# Replacing residues in a nanobody against mRNA interferase HigB

The target is the bacterial mRNA interferase HigB.

Target sequence: MKVHLIKKQSIEDYVVKNARARASFEIWLSILKRADWNEPSEIVSTFNKADIIGKGTNRVVFNIAGNNYRMICKYHFGATRVHLFIQWIGTHAEYTKLCNEGKQFDINNY

Starting nanobody, numbered sequentially rather than by an antibody scheme: QWQLVESGGGLVQAGGSLRLSCTASGFTISTYDMGWYRQTAGNEREWVALILDDGLIGAADSVKGRFTISRDNAKNTVYLQMNSLKPEDTAVYYCTATAYRGDDGLRVYWGQGTPVTVSS

A model of the two together, with the target as the first chain:
């Protein structure tokens, strides 16, 4: 199934404020456009450093630009498409802080 | 035995509104992601809107701002409020319930569909 990103504007809003991230997110978007997923494990096959964070949350964390940025998405495998909902974007350090507070499982900035 | 039953479809003038309902029987929707798809003749089913079990909402760009999905878990029902209808919204509308069960994989359940016709 092809992947529908909800919402690409959240990436644009982030990269306007964090211009050094733009090129890396554009690469991530180009890879996502070609993805064809039928089960959650294929997310990691496409993005091998992605981390499905468990607890039945249907959340995955993408590494962007090596270890510079993290993006939390909630995934939904629908009847004809995979829907990928952007929940949070930040630096690796900000992600570590989220994890120390246990917030990676339920934060939703978008 | 479980079932999704759509209602509220019909004929409406362009610019008008309809509210579609989808009631589940045989299971509770509280742990399911609920959605609406539509199909025109000769085409594949097209995603319209989605509401996840935690209330997170998505809609297709073609209907964003005009269509609103909602759920009432106590009534075991999901709704699609369709405003500012256009002739291109003419389709059969299908309700879905989906869940990924790790051991069982993806579960997808479909209603029978309710036709909507928007006249100009």
């Amino acid at each position: 199934m092809k992947v529908h990103l909800i919402k690409k504007q959240s990436i644009e809003d982030y990269v306007v404020k964090n211009a050094r991230a733009r090129a890396s997110f554009e690469i991530w978007l180009s890879i996502l456009k070609r993805a064809d997923w039928n089960e959650p494990s294929e997310i990691v096959s496409t993005f091998n450093k992605a981390d499905i964070i468990g607890k039945g949350t249907n959340r995955v964390v993408f590494n962007i630009a090596g270890n510079n940025y993290r993006m939390i998405c909630k995934y939904h495998f629908g009847a004809t498409r995979v829907h990928l909902f952007i929940q949070w974007i930040g630096t690796h350090a900000e992600y570590t802080k989220l994890c120390n507070e246990g917030k990676q499982f339920d934060i939703n900035n978008y | 035995q479980w079932q999704l039953v759509e209602s509220g479809g019909g004929l409406v003038q362009a610019g008008g509104s309809l509210r579609l309902s989808c009631t589940a029987s045989g299971f509770t929707i509280s742990t399911y992601d609920m959605g609406w798809y539509r199909q025109t003749a000769g085409n594949e089913r097209e995603w319209v809107a989605l509401i996840l079990d935690d209330g997170l909402i998505g809609a297709a760009d073609s209907v964003k701002g005009r269509f609103t999905i909602s759920r009432d878990n106590a009534k075991n029902t999901v709704y699609l409020q369709m405003n500012s209808l256009k002739p291109e919204d003419t389709a059969v509308y299908y309700c879905t319930a989906t869940a990924y069960r790790g051991d069982d994989g993806l579960r997808v359940y479909w209603g029978q569909g309710t036709p909507v016709t928007v006249s100009s």

All structures and binding changes described here are computational predictions, not experimental observations.

## D33S and G58R

My read on D33S with G58R is a large loss in predicted affinity. In the starting binder, D33 in CDR1 hydrogen-bonds to and rests against target H76, while G58 in CDR2 only grazes target I6 and F85. The mutant has no reliable modelled pose. Serine may be too short to keep the bond, or arginine too bulky for the space above the target's strands, but the two effects cannot be separated. Neither replacement is kept.

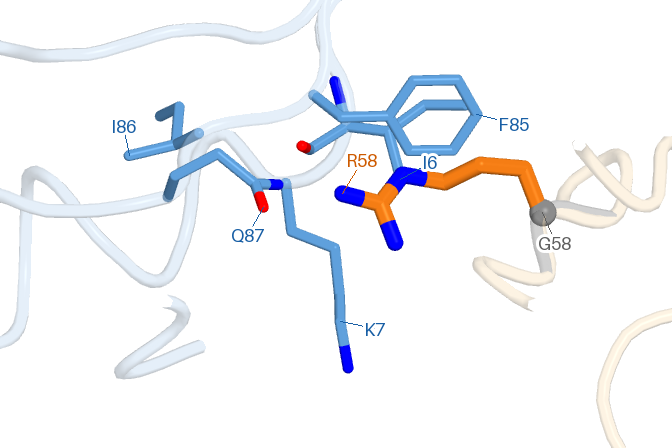
G58R laid onto the earlier design's pose, with the old residue in gray, the new side chain in orange, and target residues including I6, F85 and Q87 in blue. These views use one predicted model apiece and draw its polar contacts as dashes; the text counts only contacts that most of the models share.

## L52E

The takeaway for L52E is that predicted binding deteriorates sharply. Binder L52, in CDR2, lies against target K74, H76 and F85, and the glutamate mutant cannot be placed with confidence. A nearby lysine might make an acid look attractive, but the likely price is losing nonpolar contact and partly burying a charge beside an aromatic ring. Leucine stays.

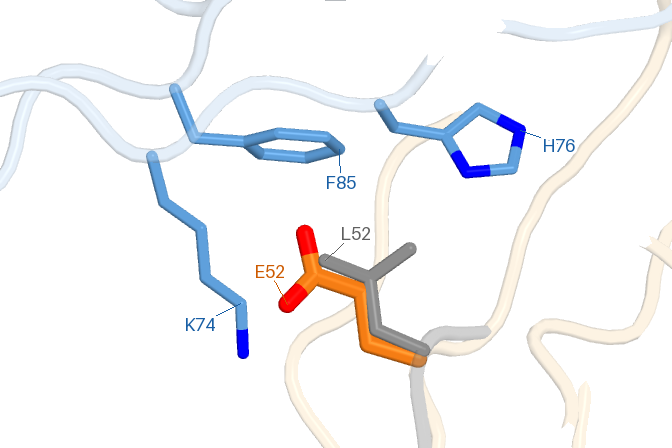
L52E overlaid on the earlier pose, with target K74, H76 and F85.

## D54W

Mutant D54W is predicted to be strongly affinity-lowering. Binder D54, in CDR2, forms a salt bridge with target K74, as does its neighbor D53. Tryptophan removes one of those negative charges and adds a large ring, and no dependable binding geometry emerges. Either the lost charge or the added bulk could be responsible. The starting sequence remains the best design so far.

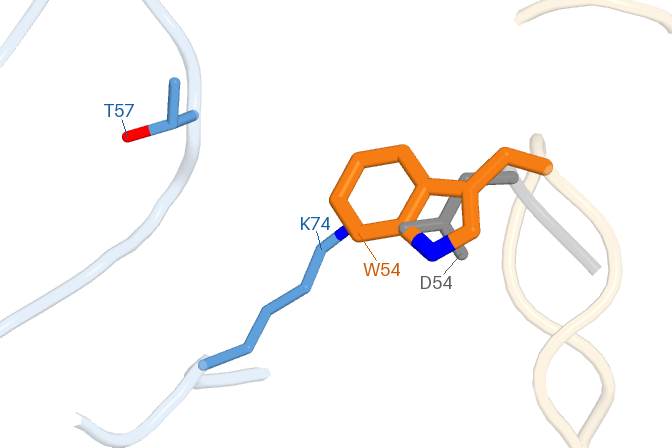
D54W overlaid on the earlier pose, with target T57 and K74.

## L56Y and G58W

Together, L56Y and G58W seem to hurt modelled binding. Both sit in the binder's CDR2, where L56 leans on target F85 and G58 makes glancing contact with target I6 and F85. The mutant's placement is uncertain. Two large aromatic side chains plausibly overcrowd the same patch, although neither can be blamed individually. Both are dropped.

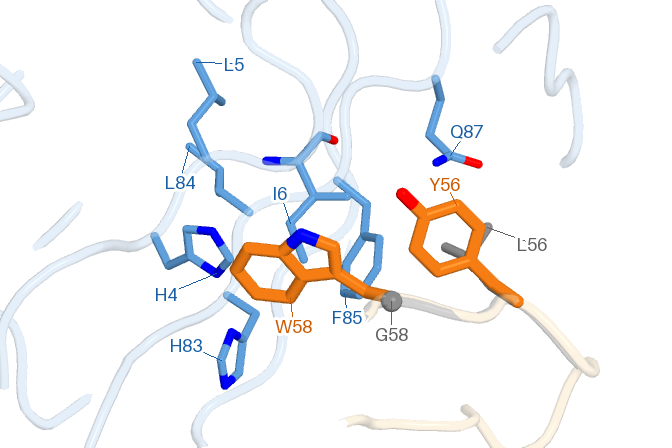
L56Y and G58W overlaid on the earlier pose, with target residues including H4, I6, H83 and F85.

## T98M

With T98M applied, binding to the target is expected to be reduced. Binder T98, in CDR3, only brushes target H76 and F77. A longer side chain could in principle improve on such light contact, but the methionine mutant yields no trustworthy pose, so the contacts do not explain the loss. Threonine is retained.

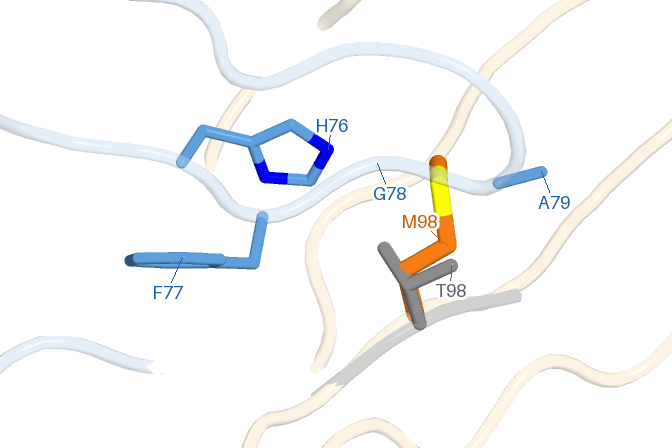
T98M beside target H76, F77, G78 and A79.

## G58A

G58A seems to enhance predicted affinity. Where glycine hardly reached target I6 and F85, binder A58 now sits against both. Elsewhere, binder D54 adds close contact with target K74, while binder W47 loses its contact with target I6.

A single methyl group probably fills a small hydrophobic gap. Limited room would also fit the poor results with arginine and tryptophan here, though each came with a second replacement. The G58A mutant becomes the best design so far.

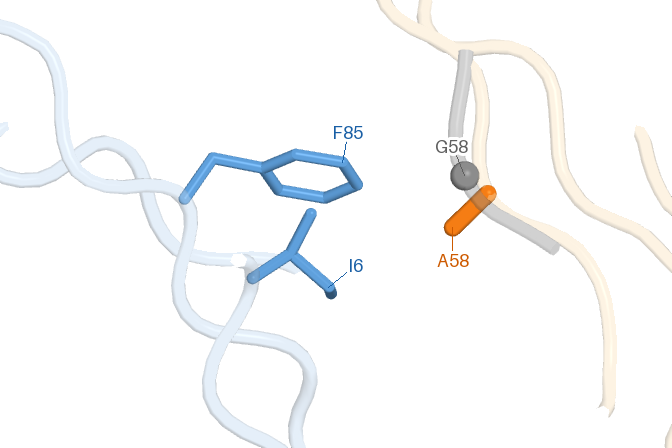
G58A beside target I6 and F85.

## D53N and T98I

For D53N with T98I, the prediction reads as a probable loss in affinity relative to the G58A design. In CDR2, binder D53 gives up its salt bridge to target K74, which the neutral asparagine scarcely touches. Binder D54 also stops packing against that lysine. Binder T98 rests on target H76 in the G58A design, and isoleucine keeps that contact while adding target G78.

The lost charge pair is a plausible cause, but the isoleucine may also contribute. Neither replacement is carried forward.

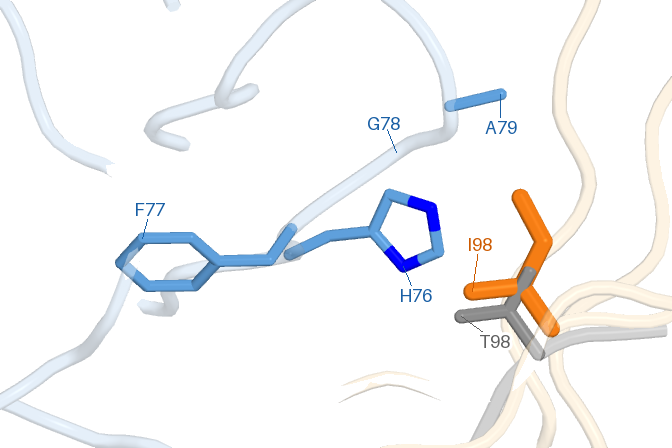
T98I beside target H76, F77, G78 and A79.

## L56I

The takeaway for L56I is that computed binding deteriorates. Both leucine and isoleucine at binder position 56 contact target F85, so the contacts alone do not account for the difference. Isoleucine branches closer to the backbone, which may alter the fit against the ring or the shape of CDR2. Similar hydrophobicity does not make two residues interchangeable, and L56 stays.

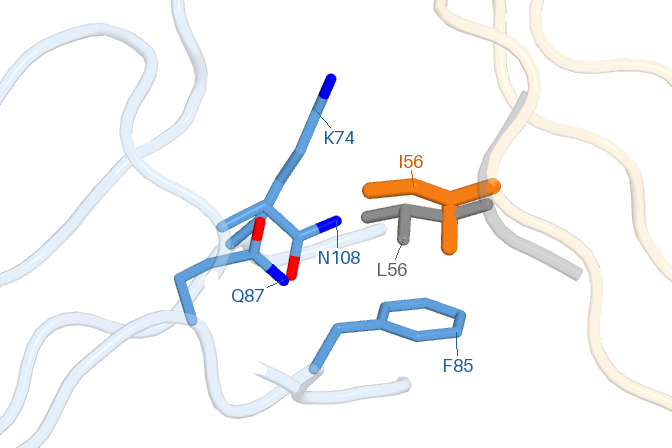
L56I with target K74, F85, Q87 and N108.

## I29F

Mutant I29F is predicted to be affinity-preserving. Binder position 29 lies in CDR1, and neither isoleucine nor phenylalanine makes a lasting contact with the target. Little change is consistent with swapping one hydrophobic residue for another outside the contact surface. The best design so far still carries only G58A.

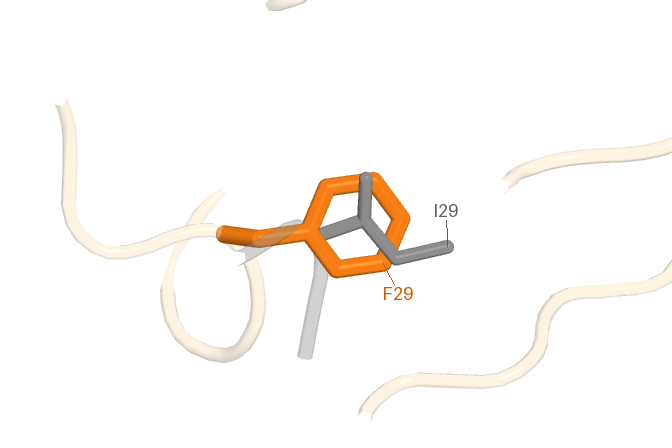
I29F, with no target residue close enough to be drawn.

## T98E

T98E seems not to matter for modelled binding. Binder T98's packing against target H76 gives way to a hydrogen bond from glutamate to the same histidine, while binder D54 loses its packing against target K74. The new bond may only just repay the lost contacts and the cost of drawing a carboxylate out of water. The G58A design remains the reference.

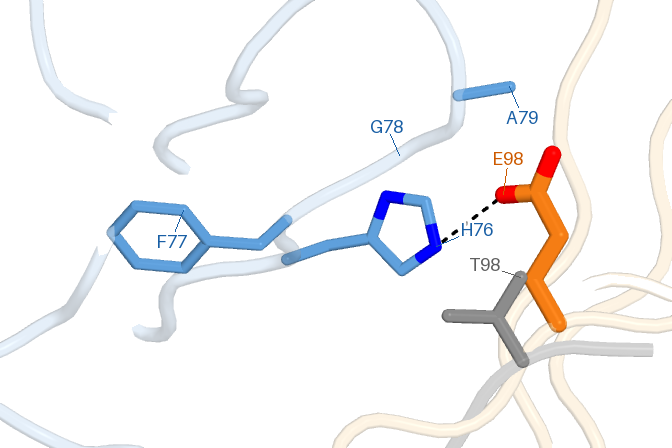
T98E beside target H76, F77, G78 and A79.

## Y100M

With Y100M applied, binding is expected to be maintained. Binder Y100, in CDR3, rests on P40 in a target helix. Methionine preserves that contact and also reaches target F77, while binder D54 again stops packing against target K74. This suggests that a flexible nonpolar side chain can stand in for the ring. With no clear gain, tyrosine is kept.

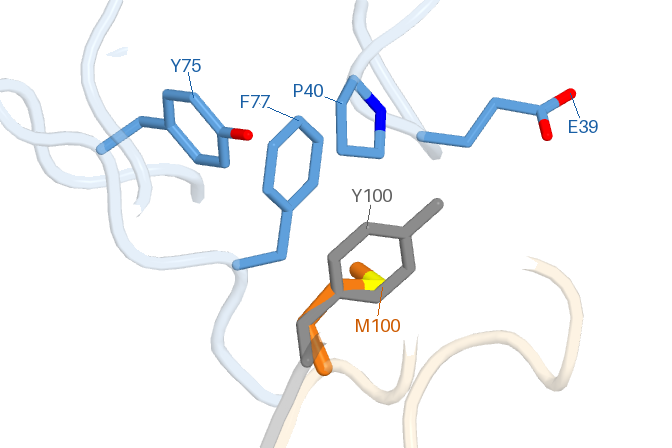
Y100M with target E39, P40, Y75 and F77.

## L52Q and L56S

L52Q with L56S seems to diminish predicted affinity. Binder Q52 still lies against target K74 and F85 but loses leucine's contact with target H76. Binder S56 still touches target F85 and gains a hydrogen bond to target N108.

Both replacements make CDR2 more polar around an aromatic target residue, and the added bond apparently does not compensate for thinner hydrophobic cover. Their separate effects are unknown, and both leucines stay.

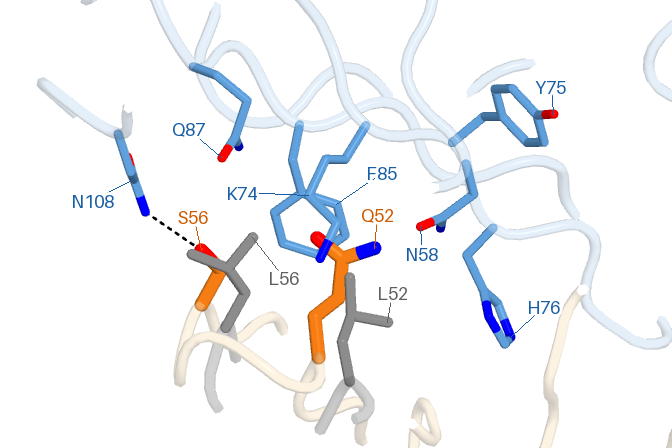
L52Q and L56S with target residues including K74, H76, F85 and N108.

## L56V

My read on L56V is a large drop in computed affinity. Binder L56 reaches target F85, whereas the valine mutant settles into no convincing pose. Valine branches near the backbone like isoleucine but is shorter, and it fares worse. Taken together, the two single replacements suggest that this position needs both leucine's reach and its shape. Valine is rejected.

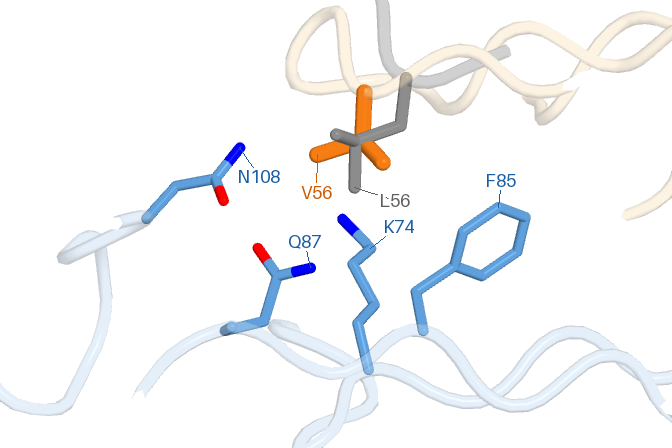
L56V with target K74, F85, Q87 and N108.

## L50K and D54E

The takeaway for L50K with D54E is that predicted binding deteriorates severely. In CDR2, binder L50 nestles among target H76, H83 and F85, while binder D54 touches target K74 and forms a salt bridge with it. How the mutant would sit on the target is unresolved.

Glutamate conserves the negative charge, so a lysine forced among the target's rings is the likelier culprit, although the pairing cannot prove it. Neither replacement is kept.

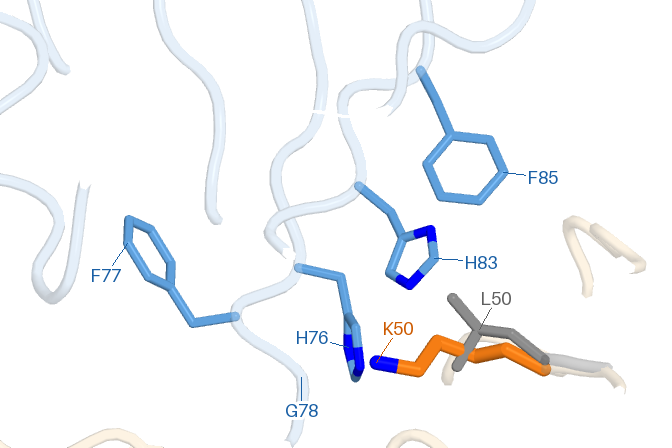
L50K overlaid on the earlier pose, with target residues including H76, H83 and F85.

## I29F and T98E

The mutant combining I29F and T98E is predicted to be affinity-enhancing. Binder E98 hydrogen-bonds to target H76 and now also touches target G78 and bonds to the backbone of target A79. Binder F29 still has no steady target contact. Elsewhere, binder W47, Y100 and L106 gain contacts with target R81, E39 and G78, respectively. Binder D33 loses its hydrogen bond to target H76, and binder Y37 its packing against target A79.

Each replacement was neutral alone, so the gain belongs to the combination. Phenylalanine may shift the binder's loops enough to seat the glutamate better. Both are carried forward with G58A as the best design so far.

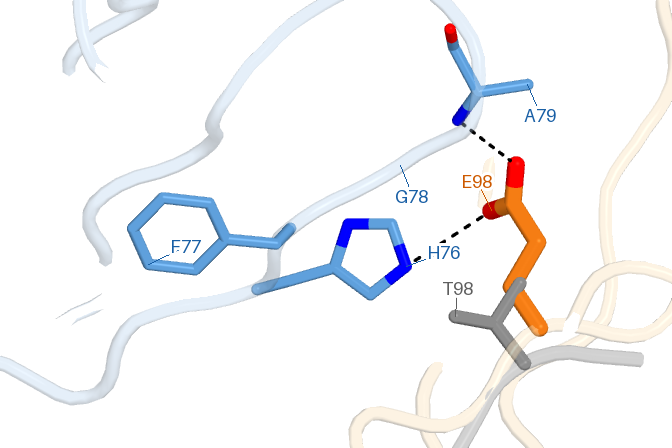
T98E in the mutant that also carries I29F, beside target H76, F77, G78 and A79.

## L106D

L106D seems to hurt modelled binding badly. In the best design so far, binder L106 in CDR3 lies against target F77 and G78. With aspartate there, the complex cannot be modelled reliably. A short, charged side chain probably suits this uncharged patch poorly, and it might also disturb the binder's loop. Leucine is retained.

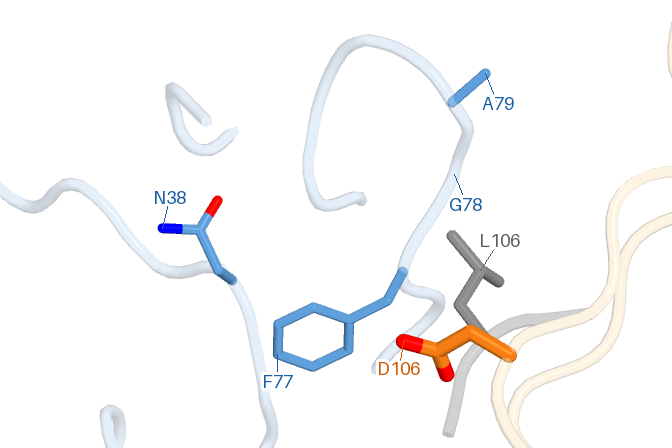
L106D with target N38, F77, G78 and A79.

## E98Q

With E98Q applied, binding is expected to be enhanced. Binder Q98 keeps the hydrogen bond to target H76, packs against that histidine and bonds to the backbone of target F77, giving up glutamate's contacts with target G78 and A79. Binder D33 recovers its bond to target H76. Binder Y37 shifts its packing from target T80 to A79, binder Y100 trades target E39 for Y75, and binder L106 loses target G78.

Glutamine has glutamate's reach without its charge, and its amide can donate hydrogen bonds as well as accept them. It may therefore share target H76 with binder D33 more comfortably than a second acid does. Length alone seems insufficient, since methionine fared poorly here, albeit in the starting background. E98Q is kept.

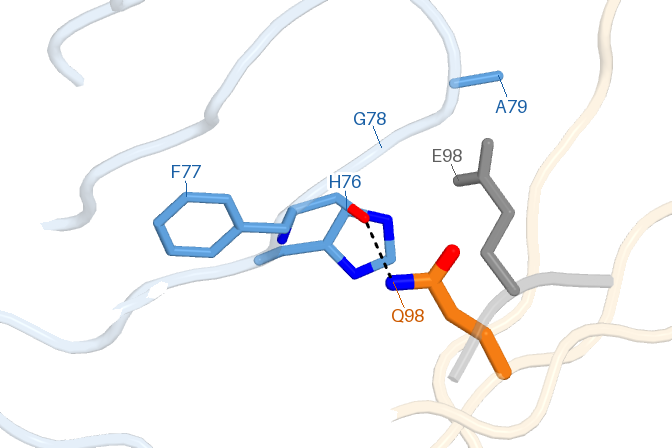
E98Q beside target H76, F77, G78 and A79.

## The resulting design

The best design overall carries I29F, G58A and T98Q relative to the start, and its predicted binding is far better.

Final sequence: QWQLVESGGGLVQAGGSLRLSCTASGFTFSTYDMGWYRQTAGNEREWVALILDDGLIAAADSVKGRFTISRDNAKNTVYLQMNSLKPEDTAVYYCTAQAYRGDDGLRVYWGQGTPVTVSS

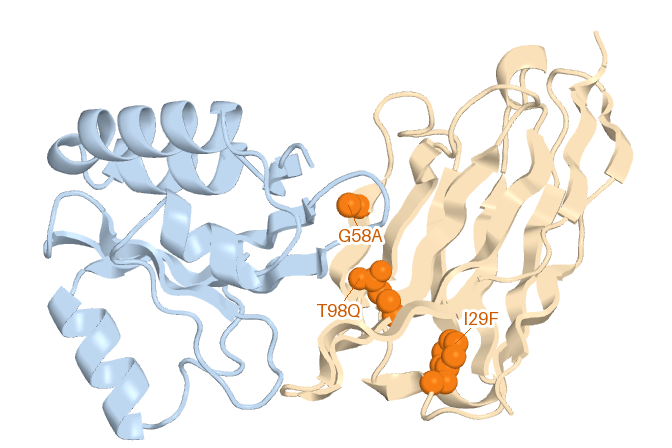
The whole final complex, with the target in pale blue, the binder in pale orange, and the side chains changed by I29F, G58A and T98Q as orange spheres.

## What HigB wants from a binder

The predictions favor closely fitted hydrophobic contact with the target's strands around H76, H83 and F85. Binder leucines 50, 52 and 56 supply it, with a small alanine at 58 against target I6 and F85. Beside this patch, they favor aspartates at binder positions 53 and 54, paired with target K74.

At target H76, the preferred arrangement is binder D33 alongside a neutral, hydrogen-bonding glutamine at 98, a residue assessed only with binder F29 present. Binder position 100 accepts tyrosine or methionine against target P40. The binder's framework also contributes, with W47 against target H4 and H83, and Y37 and W110 against target A79, although these positions were never varied.

The predictions disfavor charged or polar replacements for the CDR2 leucines, branching near the backbone at binder position 56, and tryptophan at 54. They also disfavor aspartate at binder position 106, even though L106 is not among the final design's steady contacts. Bulky residues at binder position 58 and loss of the charge at 53 look unfavorable too, on the weaker evidence of paired replacements.